# Antibody Fv variants against dynein light chain tctex-type 1

The target was dynein light chain tctex-type 1 from Spirotrichea.

Target sequence: MENMDDDMDFNSEQVQKVAQQAVELVVGSDNIVYQKDKVNQWCQQIIETCIKDLAKLQKPFKYAVTCIITQNNGSGLQTAATAYWETKKDGLISVQLGSATFYCIVTIFAMSI

Starting Fv, with the heavy chain (HC) and light chain (LC) each numbered sequentially: VH: QVQLQESGPGLVKPSETLSLTCTVSGFSITRSSWHWVRQAPGKGLEWLGVIEGGEYPLYNTPFTSRLTISVDTSKNQFSLKLSSVTAADTAVYYCARTSGSYFDHWGQGTLVTVSS VL: EIVLTQSPDFQSVTPKEKVTITCRASQSVGGLLHWYQQKPDQSPKLLIKHADTLLSGIPSRFSGSGSGTDFTLTINSLEAEDAATYYCQQRTFAYVTFGQGTKLEIK

Modelled complex:
């Protein structure tokens, strides 16, 4: 294990930025309208982008990533997440991004090794 | 190459409807997000609203009762109508496109003066 | 509604000096904070996207940084052509807000 000072700790702002950038890369440019036949592919691409960019941080974490895309049509969706873990070392972030037609919710769990 | 150009009357009488059109070239208006932003003389930028995918408008809260954004896909244009204008609506009006969360293309802007 | 507050509103700066402009968001916008330059009678021009990513063709004297609610635009060696008004902007839930602007003059 390589000790890189405090840079090896969970950084919620950094992880939040990874999730936001992954969402914008996949659905934030030209894929701004909900398309039923595309959203599963978008979820997979967002998750893969998150995992790739989290791995580049080279921090001692295992990551779990979930992605939900739902129509913004007034039906409502609420999500919640928690974990029984090491609260001083492990972390969780959730980001919501949306357009007039859909919401995207990405949750990232980081569990210290 | 994406280009946006505003057109419409430069003078509008109080209580009437301000109407502007943005002509888009180099990209289909049925994709991406298309916005109207205005700037009163000597003041800051004010976001008015967006139309997404050529079909789904969303308006900034103060303008929800007066603002309509619409499209003409056959001409690759989107338009703004702002009803019941006053002198406070005098501004340079820009059309613009976002890529995700940031504006990557702007029109040149057109001054609209509300005066009797 | 997410309010963006810039500081200062106005600054007169000597050429070659370092300029720092701040933008504070009323709620976290994560990294989705963007900076624009607007010269008189021109459309705004994107300088920095995602808090710290400099656009192609923008001089390297410009840089951006920021955390959750607090963001900074820096011009490391001001040039005469940098006299302009600078805006921060966010869009996190389809709605857009701009900061009130910071006007820079050269003296």
């Amino acid at each position: 294990m390589e000790n890189m000072d405090d840079d090896m700790d969970f950084n919620s702002e950094q992880v939040q930025k990874v999730a936001q950038q992954a969402v914008e890369l996949v659905v934030g440019s030209d894929n701004i309208v909900y398309q039923k036949d595309k959203v599963n592919q978008w979820c997979q691409q967002i998750i893969e982008t998150c995992i790739k960019d989290l791995a580049k941080l080279q921090k001692p974490f295992k990551y779990a990533v979930t992605c939900i895309i739902t129509q913004n049509n007034g039906s409502g969706l609420q999500t919640a997440a928690t974990a029984y873990w090491e609260t001083k070392k492990d972390g969780l972030i959730s980001v919501q991004l949306g357009s007039a037609t859909f919401y995207c919710i990405v949750t990232i769990f980081a569990m210290s090794i | 190459q994406v280009q946006l150009q505003e057109s419409g009357p430069g003078l509008v009488k109080p209580s009437e409807t301000l109407s502007l059109t943005c002509t888009v070239s180099g990209f289909s208006i049925t994709r991406s997000s298309w916005h109207w932003v205005r700037q009163a003389p000597g003041k800051g930028l004010e976001w008015l609203g967006v139309i997404e995918g050529g079909e789904y408008p969303l308006y900034n809260t103060p303008f929800t009762s007066r603002l309509t954004i619409s499209v003409d896909t056959s001409k690759n244009q989107f338009s703004l109508k702002l009803s019941s204008v006053t002198a406070a609506d005098t501004a340079v009006y820009y059309c613009a496109r976002t890529s995700g969360s940031y504006f990557d293309h702007w029109g040149q802007g057109t001054l609209v003066t509300v005066s009797s | 509604e997410i309010v963006l507050t810039q500081s200062p509103d106005f600054q007169s700066v000597t050429p070659k000096e370092k300029v720092t402009i701040t933008c504070r968001a009323s709620q976290s916008v994560g990294g989705l904070l963007h900076w624009y330059q607007q010269k008189p009678d021109q459309s705004p021009k994107l300088l920095i996207k995602h808090a710290d990513t400099l656009l192609s063709g923008i001089p390297s004297r410009f840089s951006g940084s920021g955390s959750g609610t607090d963001f900074t635009l820096t011009i490391n060696s001001l040039e005469a052509e940098d006299a302009a008004t600078y805006y921060c902007q966010q869009r996190t839930f389809a709605y857009v807000t701009f900061g009130q602007g910071t006007k820079l003059e050269i003296k």

All structures and outcomes here were computed, not measured, with each variant judged at its predicted binding interface.

## LC Gly31→Phe

LC Gly31→Phe, in CDR-L1, was predicted to be helpful and became the working design. Glycine had offered only a backbone hydrogen bond to target Gln20. Phenylalanine kept that bond and laid its ring against Glu13, Gln16 and Lys17 on a target helix. These polar residues have nonpolar stems, and covering them probably explains the gain. Elsewhere, HC Ser32 gained a backbone bond with target Ser29, while LC Val29 lost its bond to target Gln20.

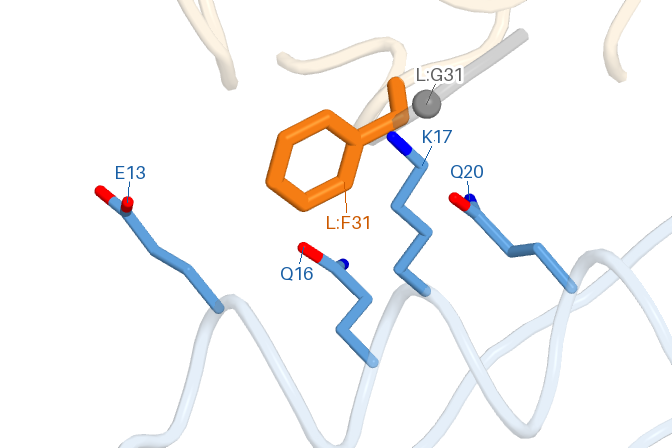
LC Gly31→Phe, with the old residue in gray, the new one in orange and target Glu13, Gln16, Lys17 and Gln20 in blue. In every panel, a dashed line is a polar contact in that particular model; some don't hold up in repeat predictions, and the text doesn't count them.

## HC Phe27→His

HC Phe27→His, in CDR-H1, scored about level with the working design and was not kept. Phenylalanine had only grazed Asp30 in a target loop, whereas histidine hydrogen-bonded to it. The backbone bond between HC Ser32 and target Ser29 disappeared, so the gain and loss may have cancelled.

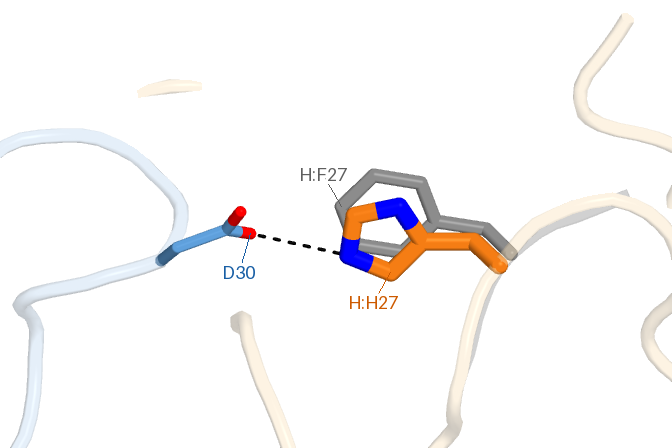
HC Phe27→His beside target Asp30.

## LC Phe31→Tyr

LC Phe31→Tyr was predicted to be harmless but offered no advantage, so phenylalanine stayed. Tyrosine preserved the packing against target Glu13 and Lys17 and the backbone bond to Gln20. It gave up target Gln16, while LC Val29 recovered its bond to target Gln20. The shared aromatic ring seemed to be the useful feature, with little added by the hydroxyl.

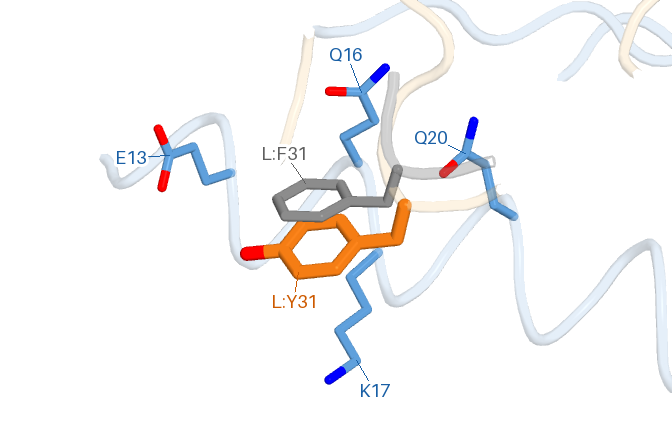
LC Phe31→Tyr with target Glu13, Gln16, Lys17 and Gln20.

## HC Phe27→Trp

HC Phe27→Trp made no appreciable difference in silico and was set aside. The larger ring brushed target Ser29 as well as Asp30 without settling against either, and HC Glu52 lost its packing on target Ile32. This polar stretch of loop apparently offered little for extra aromatic surface to cover.

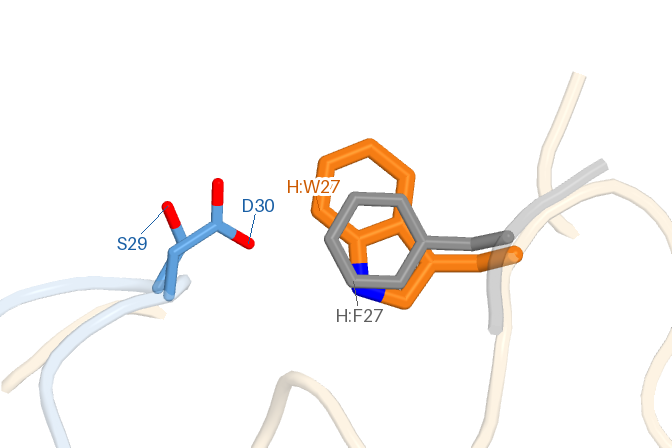
HC Phe27→Trp near target Ser29 and Asp30.

## LC Arg91→Lys

LC Arg91→Lys, in CDR-L3, scored above the working design and was carried forward. Arginine had been in marginal contact with target Ser99, and lysine made no consistent target contact.

The surrounding interface shifted, however. LC Phe93 gained packing on target Leu97, and the backbones of HC Gly100 and LC Val29 bonded to target Ser29 and Gln20, respectively. HC Ser32 lost its bond with target Ser29, HC Glu52 its bond to target Ser99, and LC Phe31 its packing on target Gln16. A slimmer side chain of the same charge may have let neighbouring loops settle differently, but the contacts gave no clear explanation.

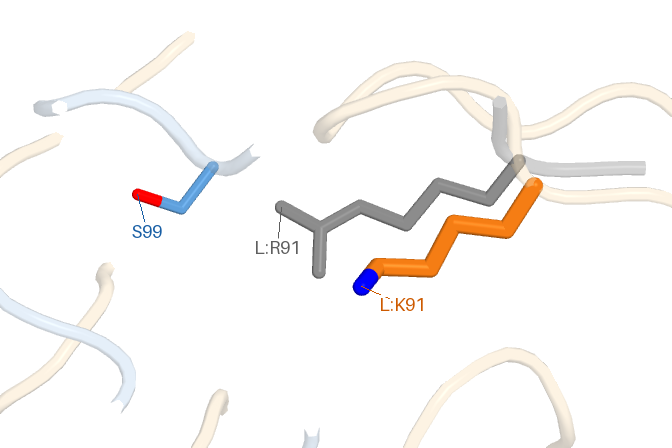
LC Arg91→Lys with target Ser99.

## HC Ser33→Met

HC Ser33→Met, in CDR-H1, was predicted to weaken binding and was dropped. Methionine packed against target Ile32, which serine had scarcely reached, but LC Phe31 lost its packing on target Glu13. Although the new hydrophobic pairing was chemically reasonable, its bulk may have disturbed the fit elsewhere.

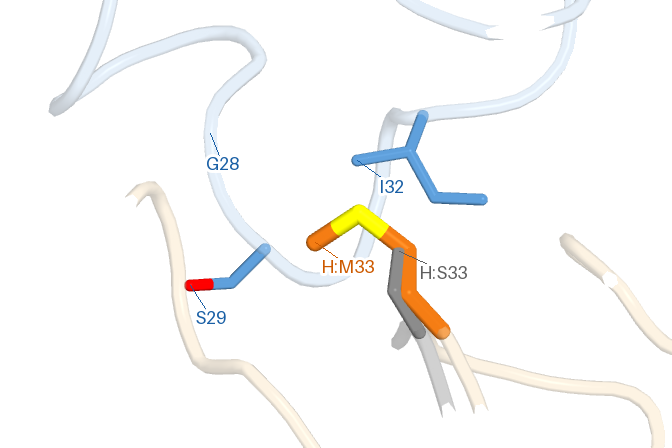
HC Ser33→Met beside target Gly28, Ser29 and Ile32.

## LC Ser28→Glu

LC Ser28→Glu, in CDR-L1, left predicted binding about the same, and serine was retained. Both residues merely skimmed target Gln16, and no other contacts changed. That was consistent with a position at the rim of the interface, where a charged group can remain in water.

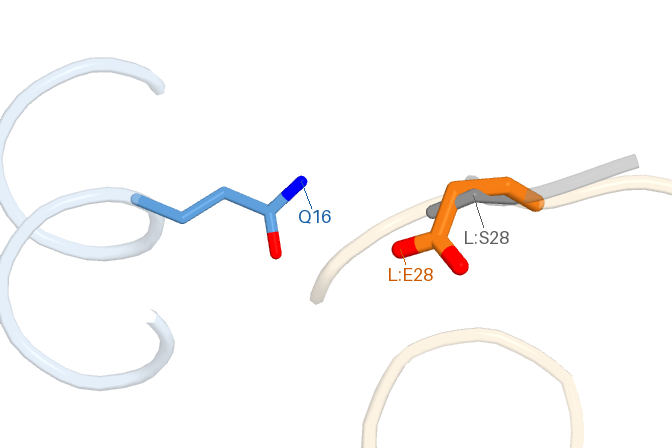
LC Ser28→Glu near target Gln16.

## LC Ser28→Leu

LC Ser28→Leu scored far below the working design and was discarded. The faint contact with target Gln16 vanished, as did the backbone bond from HC Gly100 to target Ser29. Since glutamate had been tolerated, a hydrophobic group with nothing to cover was a likelier problem than size. The modest contact changes did not account for so large a drop.

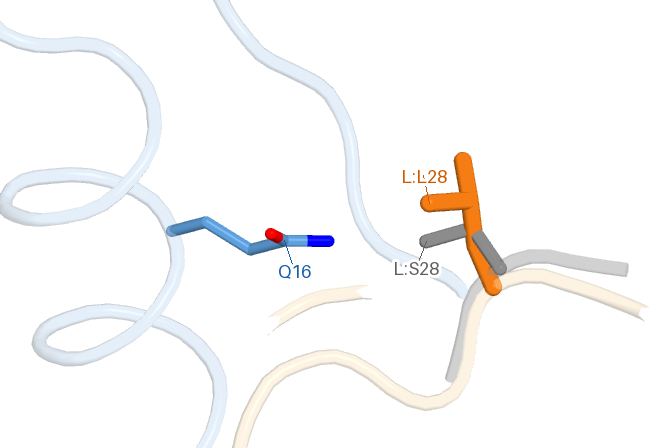
LC Ser28→Leu near target Gln16.

## HC Ser99→Thr

HC Ser99→Thr, in CDR-H3, was predicted to be harmless, though without benefit, and the working design stood. Serine had hydrogen-bonded to target Ser29, whereas threonine only lightly touched target Gly28 and Ser29. This particular bond therefore appeared to contribute little, as is common where water can take a partner's place.

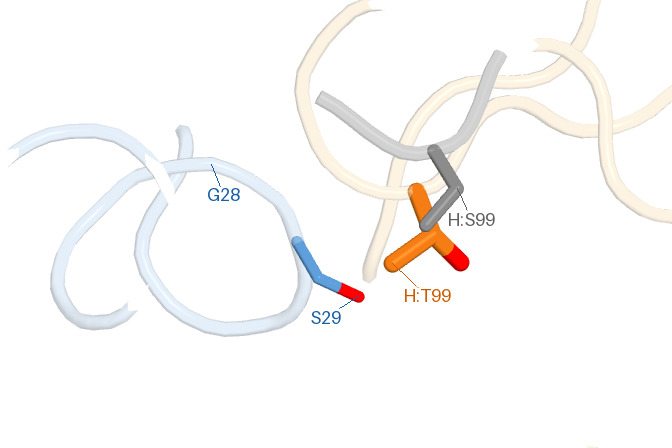
HC Ser99→Thr with target Gly28 and Ser29.

## LC Leu32→Thr

LC Leu32→Thr, in CDR-L1, underperformed in silico and was not kept. Leucine had rested against both Gln20 on the target helix and Leu97 on a target strand. Threonine made only glancing contact with these and with target Glu24.

HC Ser32 regained its bond with target Ser29 and LC His50 gained packing on target Glu24, but LC Val29 lost its bond to target Gln20 and LC Ala94 its packing on target Ser99. The shorter, more polar side chain probably filled the space between helix and strand less well.

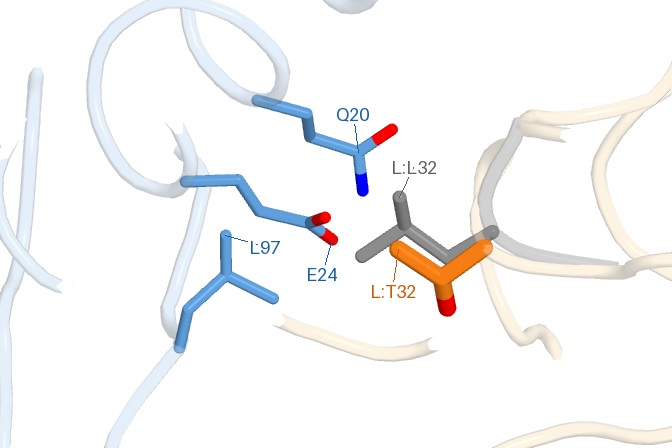
LC Leu32→Thr among target Gln20, Glu24 and Leu97.

## LC Leu32→Pro

LC Leu32→Pro was predicted to be very harmful, so leucine remained. Proline kept the packing on target Gln20 but lost Leu97. The backbone bonds from LC Val29 to target Gln20 and from HC Gly100 to target Ser29 also went, along with HC Glu52's packing on target Ile32. New packing of LC Phe31 on target Gln16 and LC His50 on target Glu24 did not compensate. Besides giving up a hydrophobic partner, proline may have strained the loop by restricting its backbone.

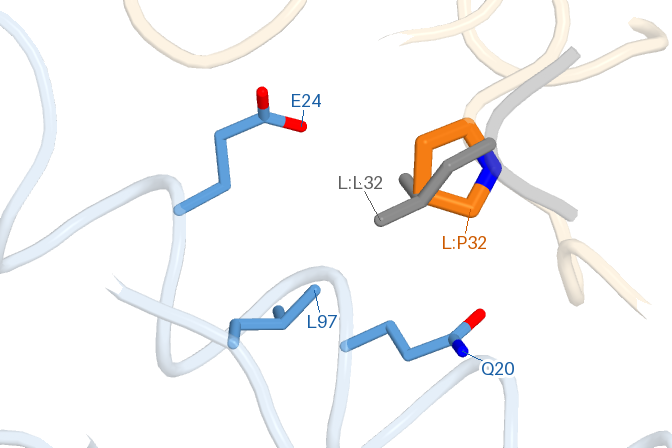
LC Leu32→Pro among target Gln20, Glu24 and Leu97.

## HC Leu58→Val

HC Leu58→Val, in CDR-H2, outperformed the working design in silico and was adopted alongside LC Phe31 and LC Lys91. Leucine had packed against target Ala100 in the starting design but by now had no stable target contact. Valine touched that alanine only lightly.

HC Ser32 regained its backbone bond with target Ser29, and packing on target Ser99 passed from LC Ala94 to LC Phe93. The benefit was probably indirect, with the smaller side chain allowing the target loops to seat more comfortably.

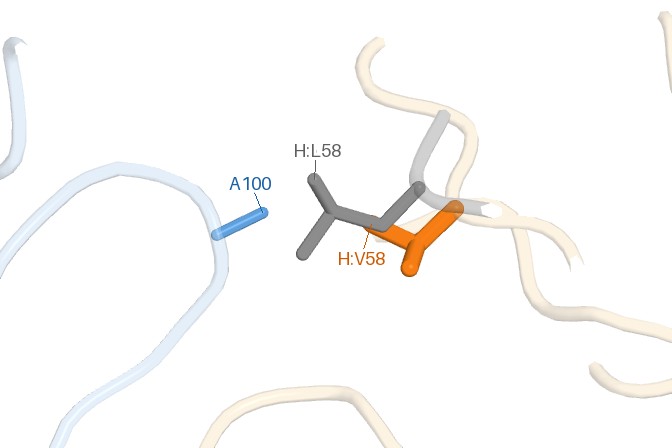
HC Leu58→Val beside target Ala100.

## HC Ser99→Asp

HC Ser99→Asp scored on a par with the new working design and was not carried forward. Aspartate hydrogen-bonded to target Ser29 as serine had, with no evident effect from the added charge. Together with the threonine variant, this suggested a position tolerant of small polar residues.

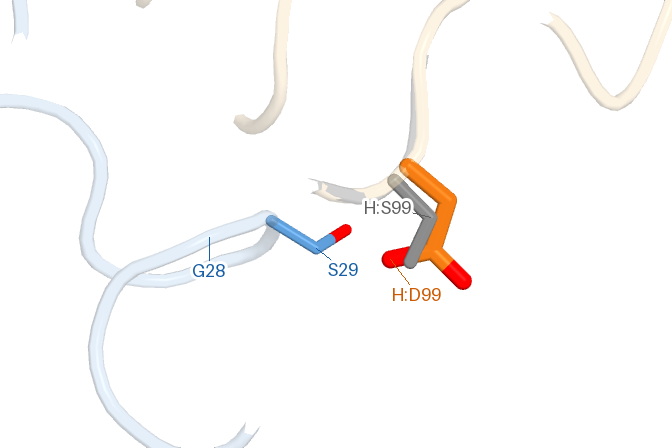
HC Ser99→Asp with target Gly28 and Ser29.

## LC Leu32→Gln

LC Leu32→Gln was predicted to weaken binding and was set aside. In the working design, leucine now lay against target Glu24 as well as Gln20 and Leu97. Glutamine kept the latter packing and hydrogen-bonded to Glu24, against which LC His50 also packed. The new bond probably did not repay the cost of removing an amide from water. As with threonine and proline, the result pointed to a preference for leucine's hydrophobic bulk.

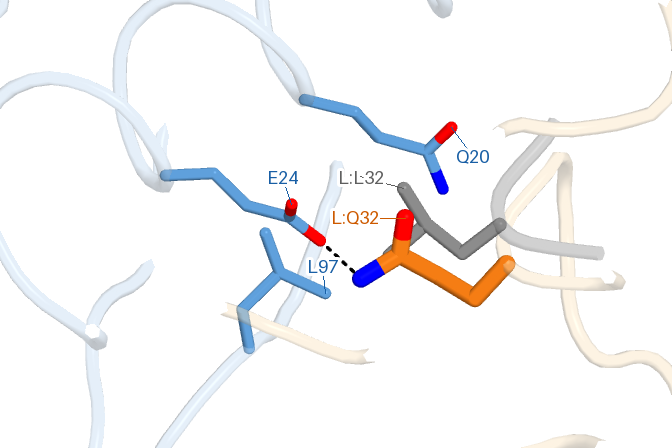
LC Leu32→Gln among target Gln20, Glu24 and Leu97.

## LC Gly30→Thr

With LC Gly30→Thr, in CDR-L1, the variant scored far below the working design and was dropped. Glycine had only skirted target Gln16 and Gln20, while threonine packed against the first and hydrogen-bonded to the second. LC Phe31 gained packing on target Gln20, and LC Leu32 lost it on target Glu24. These mostly favorable-looking changes did not explain the result. One possibility is that the loop needed a backbone conformation that only glycine adopts easily.

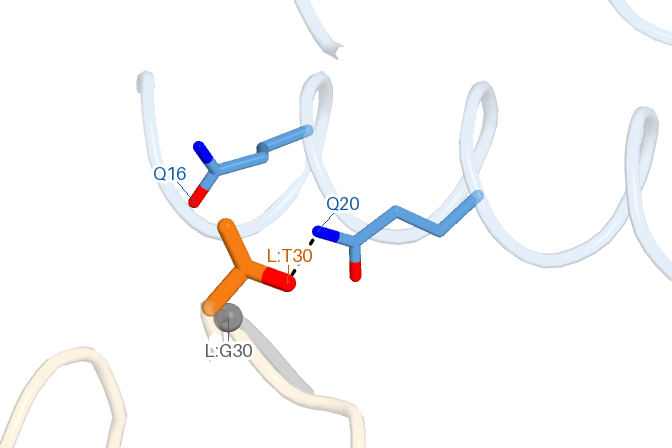
LC Gly30→Thr beside target Gln16 and Gln20.

## HC Gly53→Ala

HC Gly53→Ala, in CDR-H2, was predicted to be harmful, and glycine stayed. Glycine had sat just within reach of target Ile32 and Val33. Alanine's methyl group packed against Ile32, with no changes elsewhere, so the contacts left the decline unexplained. Tight space or a backbone preference for glycine could have been responsible.

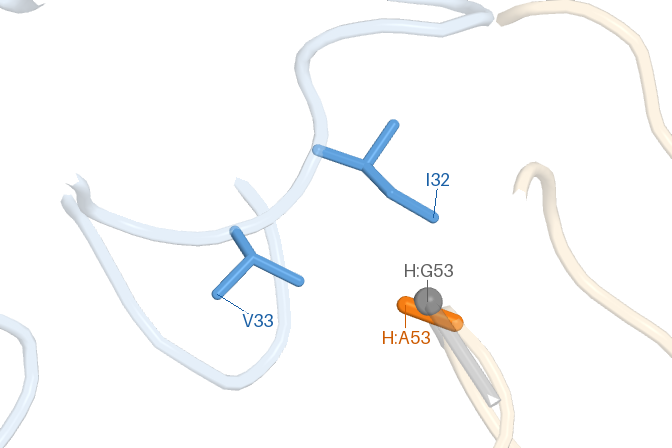
HC Gly53→Ala next to target Ile32 and Val33.

## LC His50→Asn

LC His50→Asn, in CDR-L2, underperformed the working design in silico and was not adopted. Histidine had hydrogen-bonded to Glu24 on the target helix, whereas asparagine made no lasting target contact. Asparagine can also donate a hydrogen bond, but it was probably too short to reach this carboxylate.

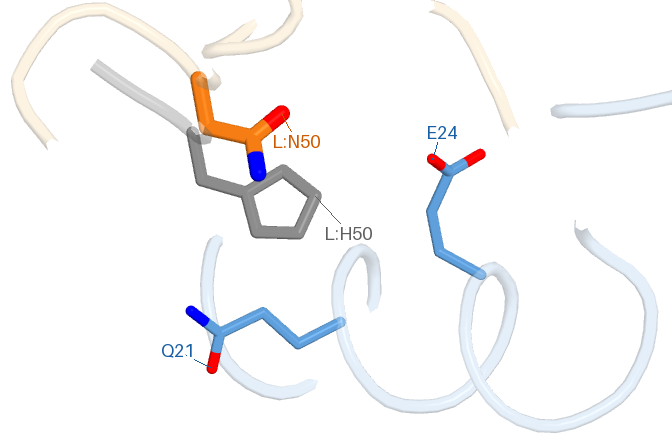
LC His50→Asn with target Gln21 and Glu24.

## LC Gly30→Leu

LC Gly30→Leu scored below the working design, which was left unchanged. In place of glycine's slight contacts with target Gln16 and Gln20, leucine packed against target Val95. Meanwhile, LC Leu32 lost its packing on target Leu97, HC Glu52 its packing on target Ala100, and HC Ser99 its bond to target Ser29. Losses across both chains suggested a shifted fit. Since the smaller threonine had fared even worse, loop geometry seemed a better explanation than bulk alone.

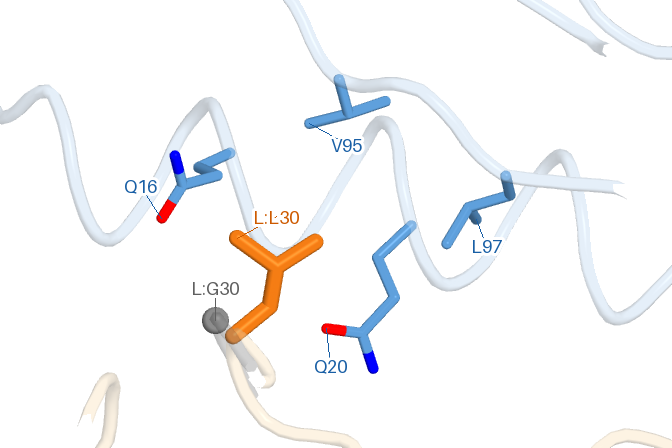
LC Gly30→Leu with target Gln16, Gln20, Val95 and Leu97.

## LC Gly31→Phe, LC Arg91→Lys and HC Leu58→Val together

The best design overall combined these three substitutions. It scored far above the starting design, and its interface was predicted with confidence.

Final sequences: VH: QVQLQESGPGLVKPSETLSLTCTVSGFSITRSSWHWVRQAPGKGLEWLGVIEGGEYPVYNTPFTSRLTISVDTSKNQFSLKLSSVTAADTAVYYCARTSGSYFDHWGQGTLVTVSS VL: EIVLTQSPDFQSVTPKEKVTITCRASQSVGFLLHWYQQKPDQSPKLLIKHADTLLSGIPSRFSGSGSGTDFTLTINSLEAEDAATYYCQQKTFAYVTFGQGTKLEIK

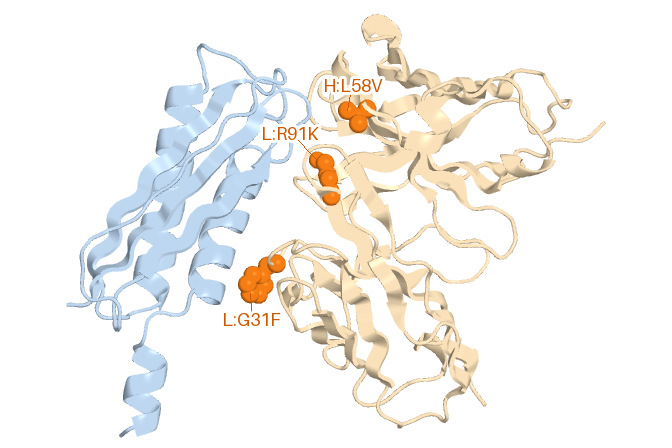
The whole final complex, with the target in pale blue, the binder in pale orange and the side chains that differ from the start as orange spheres.

## What the predictions favored for this target

Along the target helix, the predictions favored an aromatic residue at LC position 31, either phenylalanine or tyrosine, lying over target Glu13 and Lys17. They preferred hydrophobic LC Leu32 between target Gln20, Glu24 and Leu97, and LC His50 as a donor long enough to reach Glu24. In the final model, HC Ser101 also bonded to target Glu24, LC Asp52 formed a salt bridge with target Lys17, and LC Ser67 bonded to target Glu13, though these positions were never varied.

The target's strands and loops met both packing and polar groups. LC Phe93 covered target Leu97, Gly98, Ser99 and Tyr103. HC Glu52 lay against target Ile32, Ser99 and Ala100, and HC Tyr56 against target Val33 and Thr101. HC Arg31 paired with target Asp30, while the backbones of HC Ser32 and HC Gly100 bonded with target Ser29 and Gly28, respectively. Side-chain preferences at these binder positions were likewise untested.

Away from the main contacts, lysine was favored over arginine at LC position 91 and valine over leucine at HC position 58, probably for indirect reasons. HC position 27 tolerated other aromatic rings, HC position 99 other small polar residues, and LC position 28 glutamate.

The predictions argued against replacing LC Gly30 or HC Gly53, shortening LC His50, putting a polar residue or proline at LC position 32, and adding hydrophobic bulk at LC position 28 or HC position 33. A new local contact was an unreliable guide, since several variants gained one and still scored below the working design.